Designing a minibinder against UPF0102 protein BSPP4475_07760

The starting design is a 93-residue minibinder with a short strand and three helices, lying against the helices, strands and loops of UPF0102 protein BSPP4475_07760 from the Terrabacteria group. All structures and outcomes here are computed predictions, not measurements.

Target sequence: MSHRRRALGQRGEQIAALFLQQKGYRVIERNVRTRQGEIDLIAWDGDVLVFVEVRTRTSTAYGTAAESVTWRKQRKLRELALAYLQHYEKSVPRFRFDVVAICCRPDQSPEIEHITHAF

Starting design: PPPGHINFFDAFMMFLAEYKAAKRSGSEESKKRERTLEDMLELMIELIEEMIEELAHKIRHHHHHSEEEREELEEQYRFLKEELRQMKALMRQ

The binder's strand pairs with a target strand, G4 and I6 making backbone hydrogen bonds to target H114 and I112. In the binder's first helix, F8 rests on target P110 and I112. Its second helix lays L43 and L47 against target I15, while E46 and E50 form salt bridges with target R11, and E54 with target R4. Its third helix meets the target loop around P106 to S109. Each mutant is made from the best design so far and compared with it, and all swaps are in the binder.

What does A11F+E46R do? This mutant is expected to be a much weaker binder, and it has no reliably modelled placement on the target. Binder A11 had no steady contact, but E46 paired with target R11. Arginine there would put two positive charges together, a plausible cause, although the bulk of the new phenylalanine may also matter.

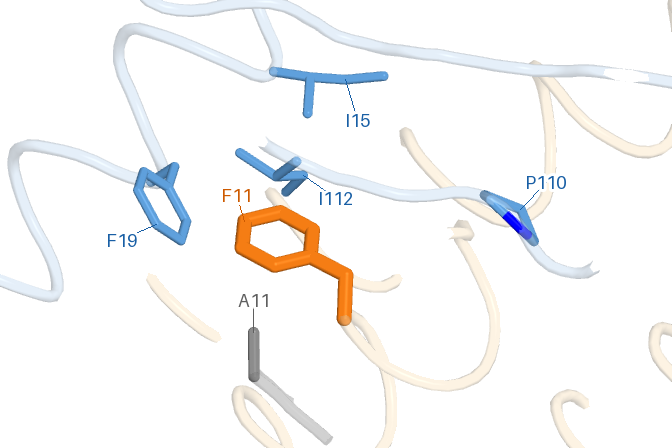
Binder A11F overlaid on the earlier pose near target I15, F19, P110 and I112, with the old side chain gray, the new one orange and target residues blue. The close-ups each come from a single predicted structure, whose polar contacts are dashed; only those that persist from model to model count as bonds in the text.

How does F15E+I48V fare? A much weaker binder is expected, again without a dependable pose. Binder F15 lay against target Q22, and I48 against target P110. One swap replaces a ring with a charge and the other shortens a nonpolar side chain, so both could cost packing.

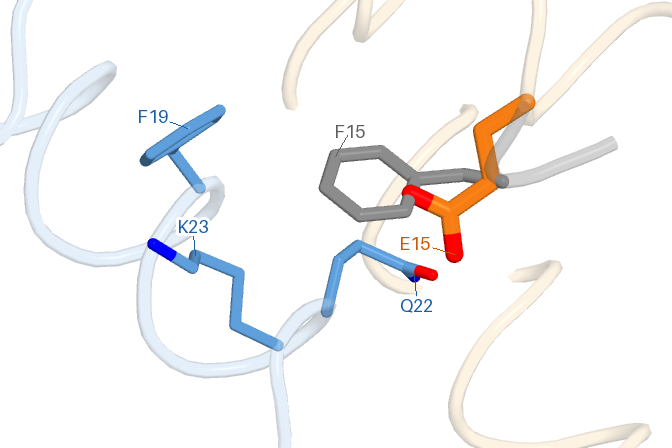
Binder F15E overlaid on the earlier pose near target F19, Q22 and K23.

What comes of E18R+F79N? It too is expected to bind much more weakly, and its position on the target is uncertain. Binder E18 only grazed target Q22, while F79 covered target D107, Q108 and S109. Asparagine offers that loop less surface, but its effect cannot be separated from the charge reversal at 18.

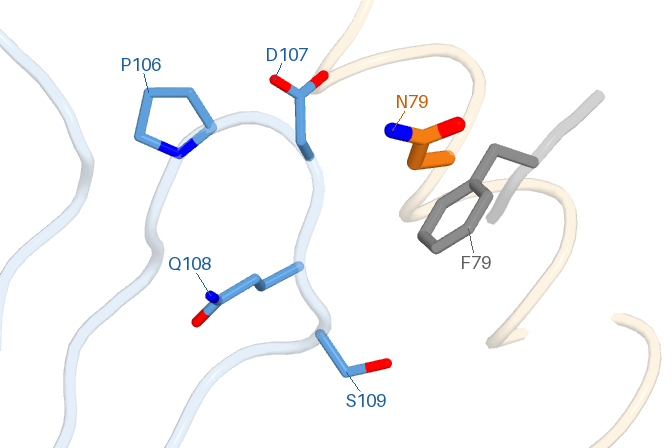
Binder F79N with target P106, D107, Q108 and S109.

What about M14K+L55Y+F79Q? The prediction is a much weaker binder with no settled pose. Of the old binder residues, only F79 touched the target steadily. Changes at 14 and 55 could disturb the binder's own helices, so the contacts do not identify a cause.

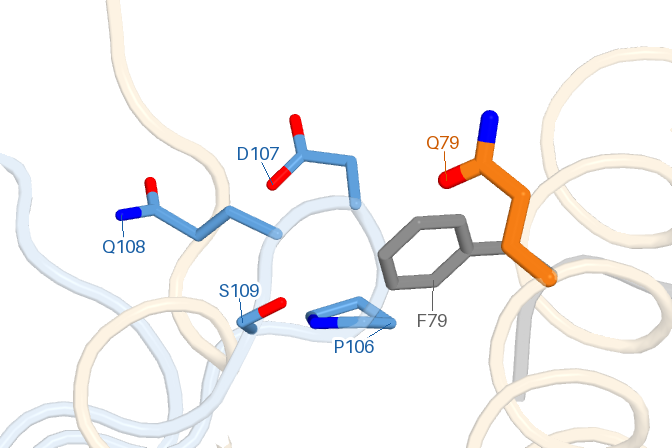
Binder F79Q overlaid on the earlier pose near target P106, D107, Q108 and S109.

What happens with N7A+A11L? This mutant is expected to be a stronger binder. Position 7, on the binder's strand, brushes target S109 and P110 before and after. At 11, leucine reaches target F19, where alanine made no steady contact. That added nonpolar packing is the likely benefit, though neither swap is tried alone. Both are carried forward.

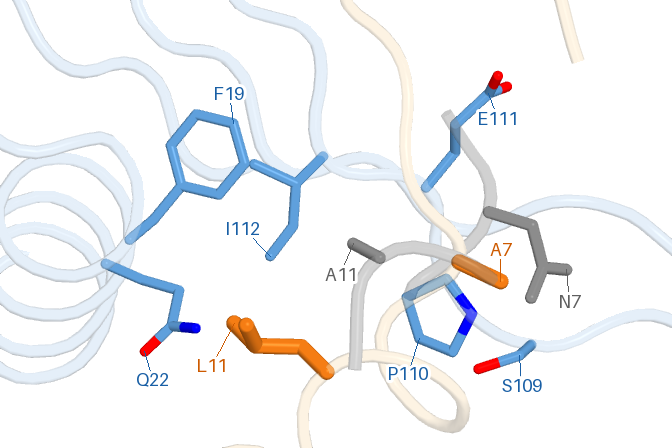
Binder N7A+A11L with target F19, Q22, S109, P110, E111 and I112.

Where does E72Q+E75D+L80E lead? To what is expected to be a much weaker binder. In the binder's third helix, E72 lay on target T60 and P106, whereas glutamine only skims T60. Position 75 stays negative beside the negative target D107, and 80 now presses a charge against target P110, where leucine seems the better match. Farther off, the salt bridges from binder E50 to target R11 and binder E54 to target R4 disappear.

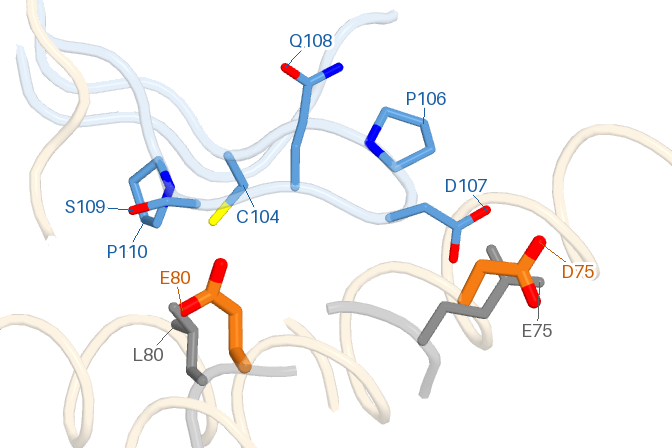
Binder L80E+E75D with target C104, P106, D107, Q108, S109 and P110.

How does L47W+E83Y compare? It is expected to be a weaker binder. Tryptophan keeps leucine's contacts with target R11, I15 and I102 and adds target L8, T56 and C104. Tyrosine at 83, however, loses glutamate's hydrogen bond to target S109, and binder F9 loses its backbone bond to the same serine. The extra packing may not repay those losses, or the large ring may shift the binder.

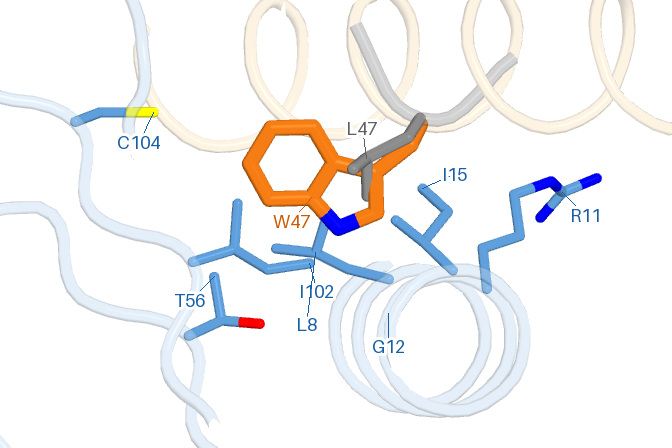
Binder L47W with target L8, R11, G12, I15, T56, I102 and C104.

What is the effect of H5K+H57Y? Predicted binding is about the same, and the swaps are not kept. Lysine at 5 still lies on target E111 and E113 but lacks histidine's hydrogen bond to E113. Tyrosine at 57 gives up both the hydrogen bond and the packing with target R4. Neither bond seems essential.

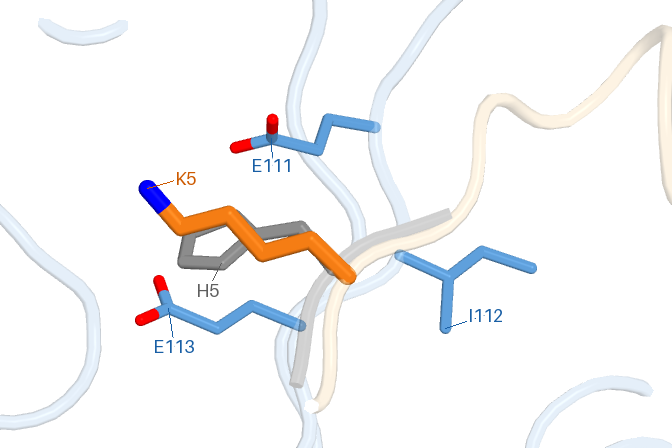
Binder H5K with target E111, I112 and E113.

What follows from H5V+A7F+F8L? Expect a much weaker binder, one that cannot be placed with confidence. Binder H5 lay on target E111 and E113, A7 brushed target S109 and P110, and F8 touched target I15, P110 and I112. All three sit in or beside the paired strand, which their combined change may upset, but no single swap can be blamed.

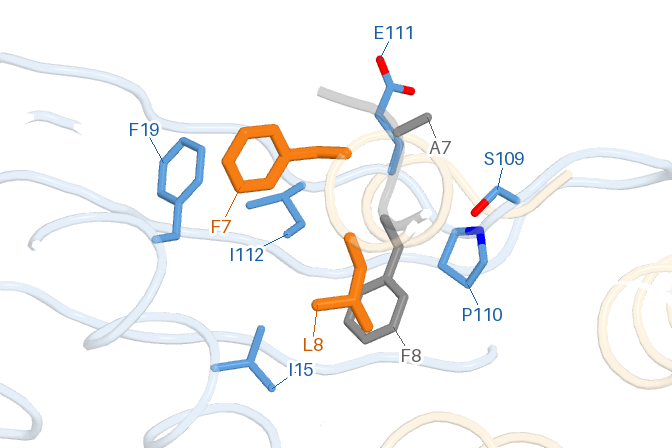
Binder F8L+A7F overlaid on the earlier pose near target I15, F19, S109, P110, E111 and I112.

How does F8R+E46Y+E83W turn out? This is also expected to be a much weaker binder, and no trustworthy pose emerges. Arginine would bring a charge to the nonpolar patch of target I15, P110 and I112. The other swaps remove the glutamates that paired with target R11 and hydrogen-bonded to target S109. Any of these could contribute.

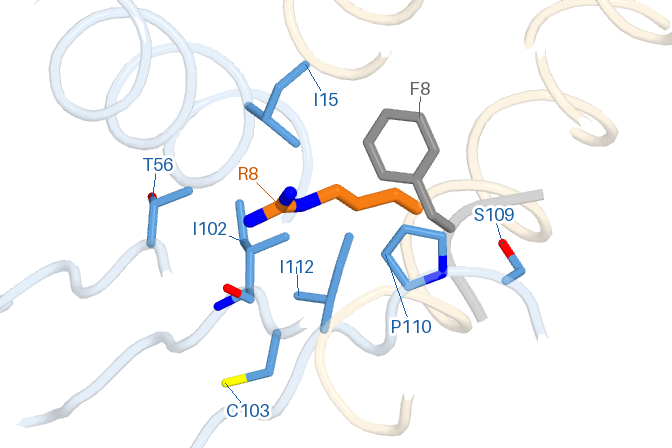
Binder F8R overlaid on the earlier pose near target I15, T56, I102, C103, S109, P110 and I112.

What do we get from L47V+E53A+K58E? A much weaker binder is the expectation. Valine still touches target R11 and I15 but no longer reaches I102, suggesting an underfilled pocket. Glutamate at 58 loses lysine's hydrogen bonds to target T58, while position 53 only grazes target R4 either way. Binder E54 and H57 also lose their salt bridge and hydrogen bond to R4, so this end of the helix appears to loosen.

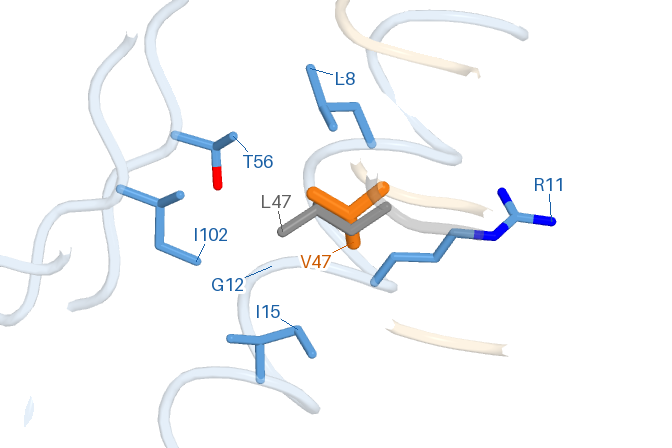
Binder L47V with target L8, R11, G12, I15, T56 and I102.

And L47F+Q76M+F79Q? This one is expected to be a stronger binder, and all three swaps are carried forward. Phenylalanine at 47 keeps target R11, I15 and I102 and adds L8, G12 and T56; a flat ring can lie close to a helix where glycine leaves room. Methionine at 76 extends glutamine's contacts with target C104 and R105 to T58 and P106. Glutamine at 79 only brushes the loop that phenylalanine covered, so the gain probably comes from 47 or 76. F79Q, part of a much weaker prediction earlier, is tolerated in this company.

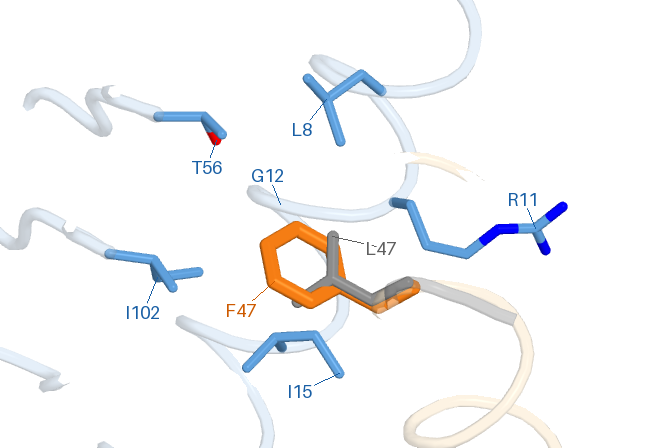
Binder L47F with target L8, R11, G12, I15, T56 and I102.

What does H57Y+E72D bring? It is expected to bind about as well as the best design so far, which stays in place. Tyrosine rests on target R4 without histidine's hydrogen bond, again suggesting that the bond is dispensable. Aspartate at 72 keeps glutamate's charge and its contacts with target T60 and P106.

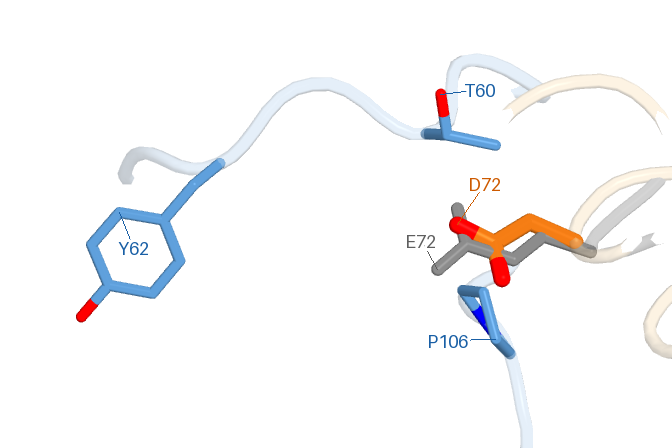
Binder E72D with target T60, Y62 and P106.

How about I6V+L11I+E53D? These swaps are expected to make a weaker binder. Valine at 6 keeps the backbone bond to target I112 and the contact with target F19, but no longer packs against I112. Isoleucine at 11 stays on F19 and trades target Q22 for I112. Position 53 still hardly meets target R4. Even these conservative changes may spoil the fit around F19 and I112.

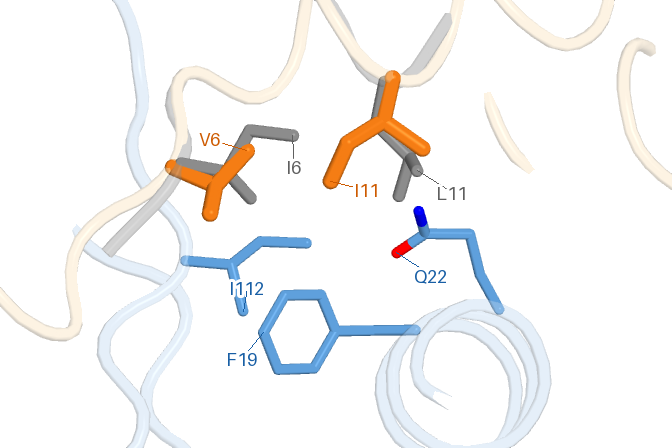
Binder I6V+L11I with target F19, Q22 and I112.

What results from H5N+M44W+F47Y? The mutant is expected to be a much weaker binder. Asparagine at 5 keeps target E111 and E113, and tryptophan at 44 adds target L18 to methionine's contact with I15. Tyrosine at 47 retains phenylalanine's neighbours and gains a hydrogen bond to target T56. The contacts do not explain the drop; crowding by tryptophan or the cost of burying a hydroxyl are possibilities.

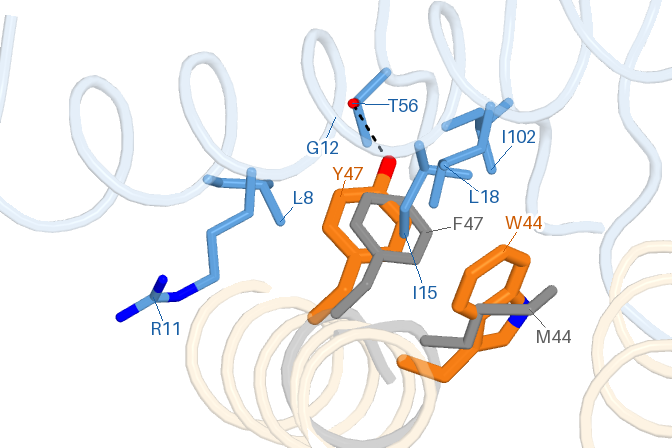
Binder F47Y+M44W with target L8, R11, G12, I15, L18, T56 and I102.

What does P1Q+F8L+M51L do? It is expected to be a stronger binder, and the swaps are kept. Position 1 has no steady contact before or after. Leucine at 8 keeps the backbone bond and packing with target P110 but gives up I15 and I112. Leucine at 51 keeps target L8 and C104 and lets go of T58. Meanwhile, binder F9 regains its backbone bond to target S109, binder E72 bonds to target Y62, and binder E75 meets target P106. The smaller ring-free side chain at 8 may let the binder settle, though no swap is isolated. F8L alone therefore seems an unlikely cause of the earlier drop with H5V+A7F.

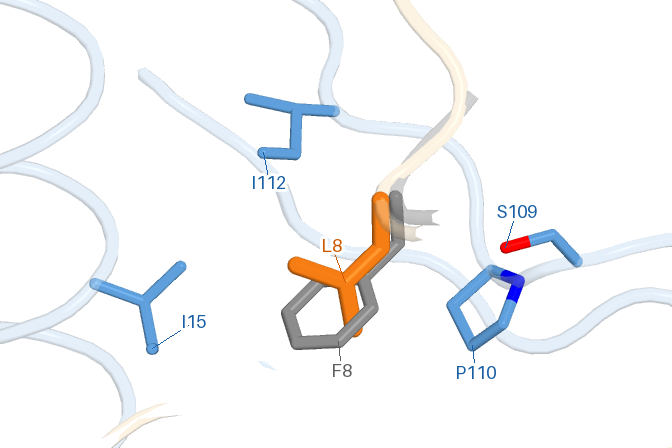
Binder F8L with target I15, S109, P110 and I112.

This mutant is the best design overall. It carries P1Q+N7A+F8L+A11L+L47F+M51L+Q76M+F79Q, has a confidently modelled interface and is expected to be a much stronger binder than the start.

Final design: QPPGHIALFDLFMMFLAEYKAAKRSGSEESKKRERTLEDMLELMIEFIEELIEELAHKIRHHHHHSEEEREELEEMYRQLKEELRQMKALMRQ

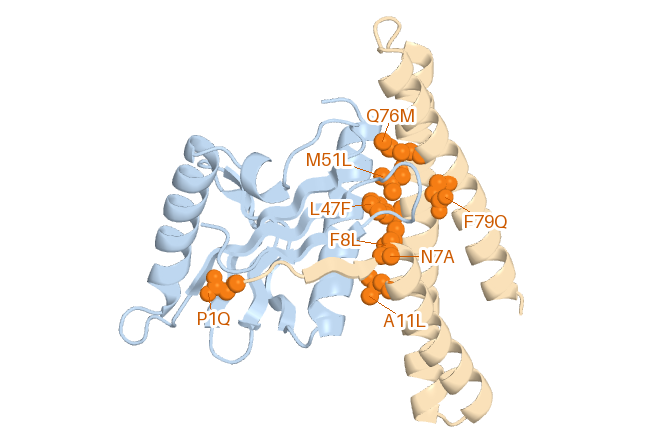
The whole final complex, with the target pale blue, the binder pale orange and side chains that differ from the start as orange spheres.

What does this target want from a binder? Since every mutant combines swaps, the preferences at single positions are inferences. The predictions favor a strand paired with target I112 and H114, with isoleucine at binder 6 and leucine at binder 11 covering target F19, and leucine at binder 8 on target P110. They favor phenylalanine at binder 47 between target L8, G12, I15, T56 and I102, supported by nonpolar side chains at binder 43, 44 and 51, and methionine at binder 76 along target C104 to P106.

Around that core, the favored design keeps glutamates at binder 46, 50 and 54 facing target R11, R4 and R5, lysine at binder 58 for target T58, and glutamate at binder 83 for target S109. Binder 57 accepts tyrosine, and binder 72 aspartate. The predictions argue against charges at the packing positions 8, 15 and 80, against losing the negative charge at 46, and against valine, tryptophan or tyrosine at 47 in the combinations tried. They also discourage adding bulk merely to touch more of the target: a close fit that preserves the surrounding polar contacts appears to matter more.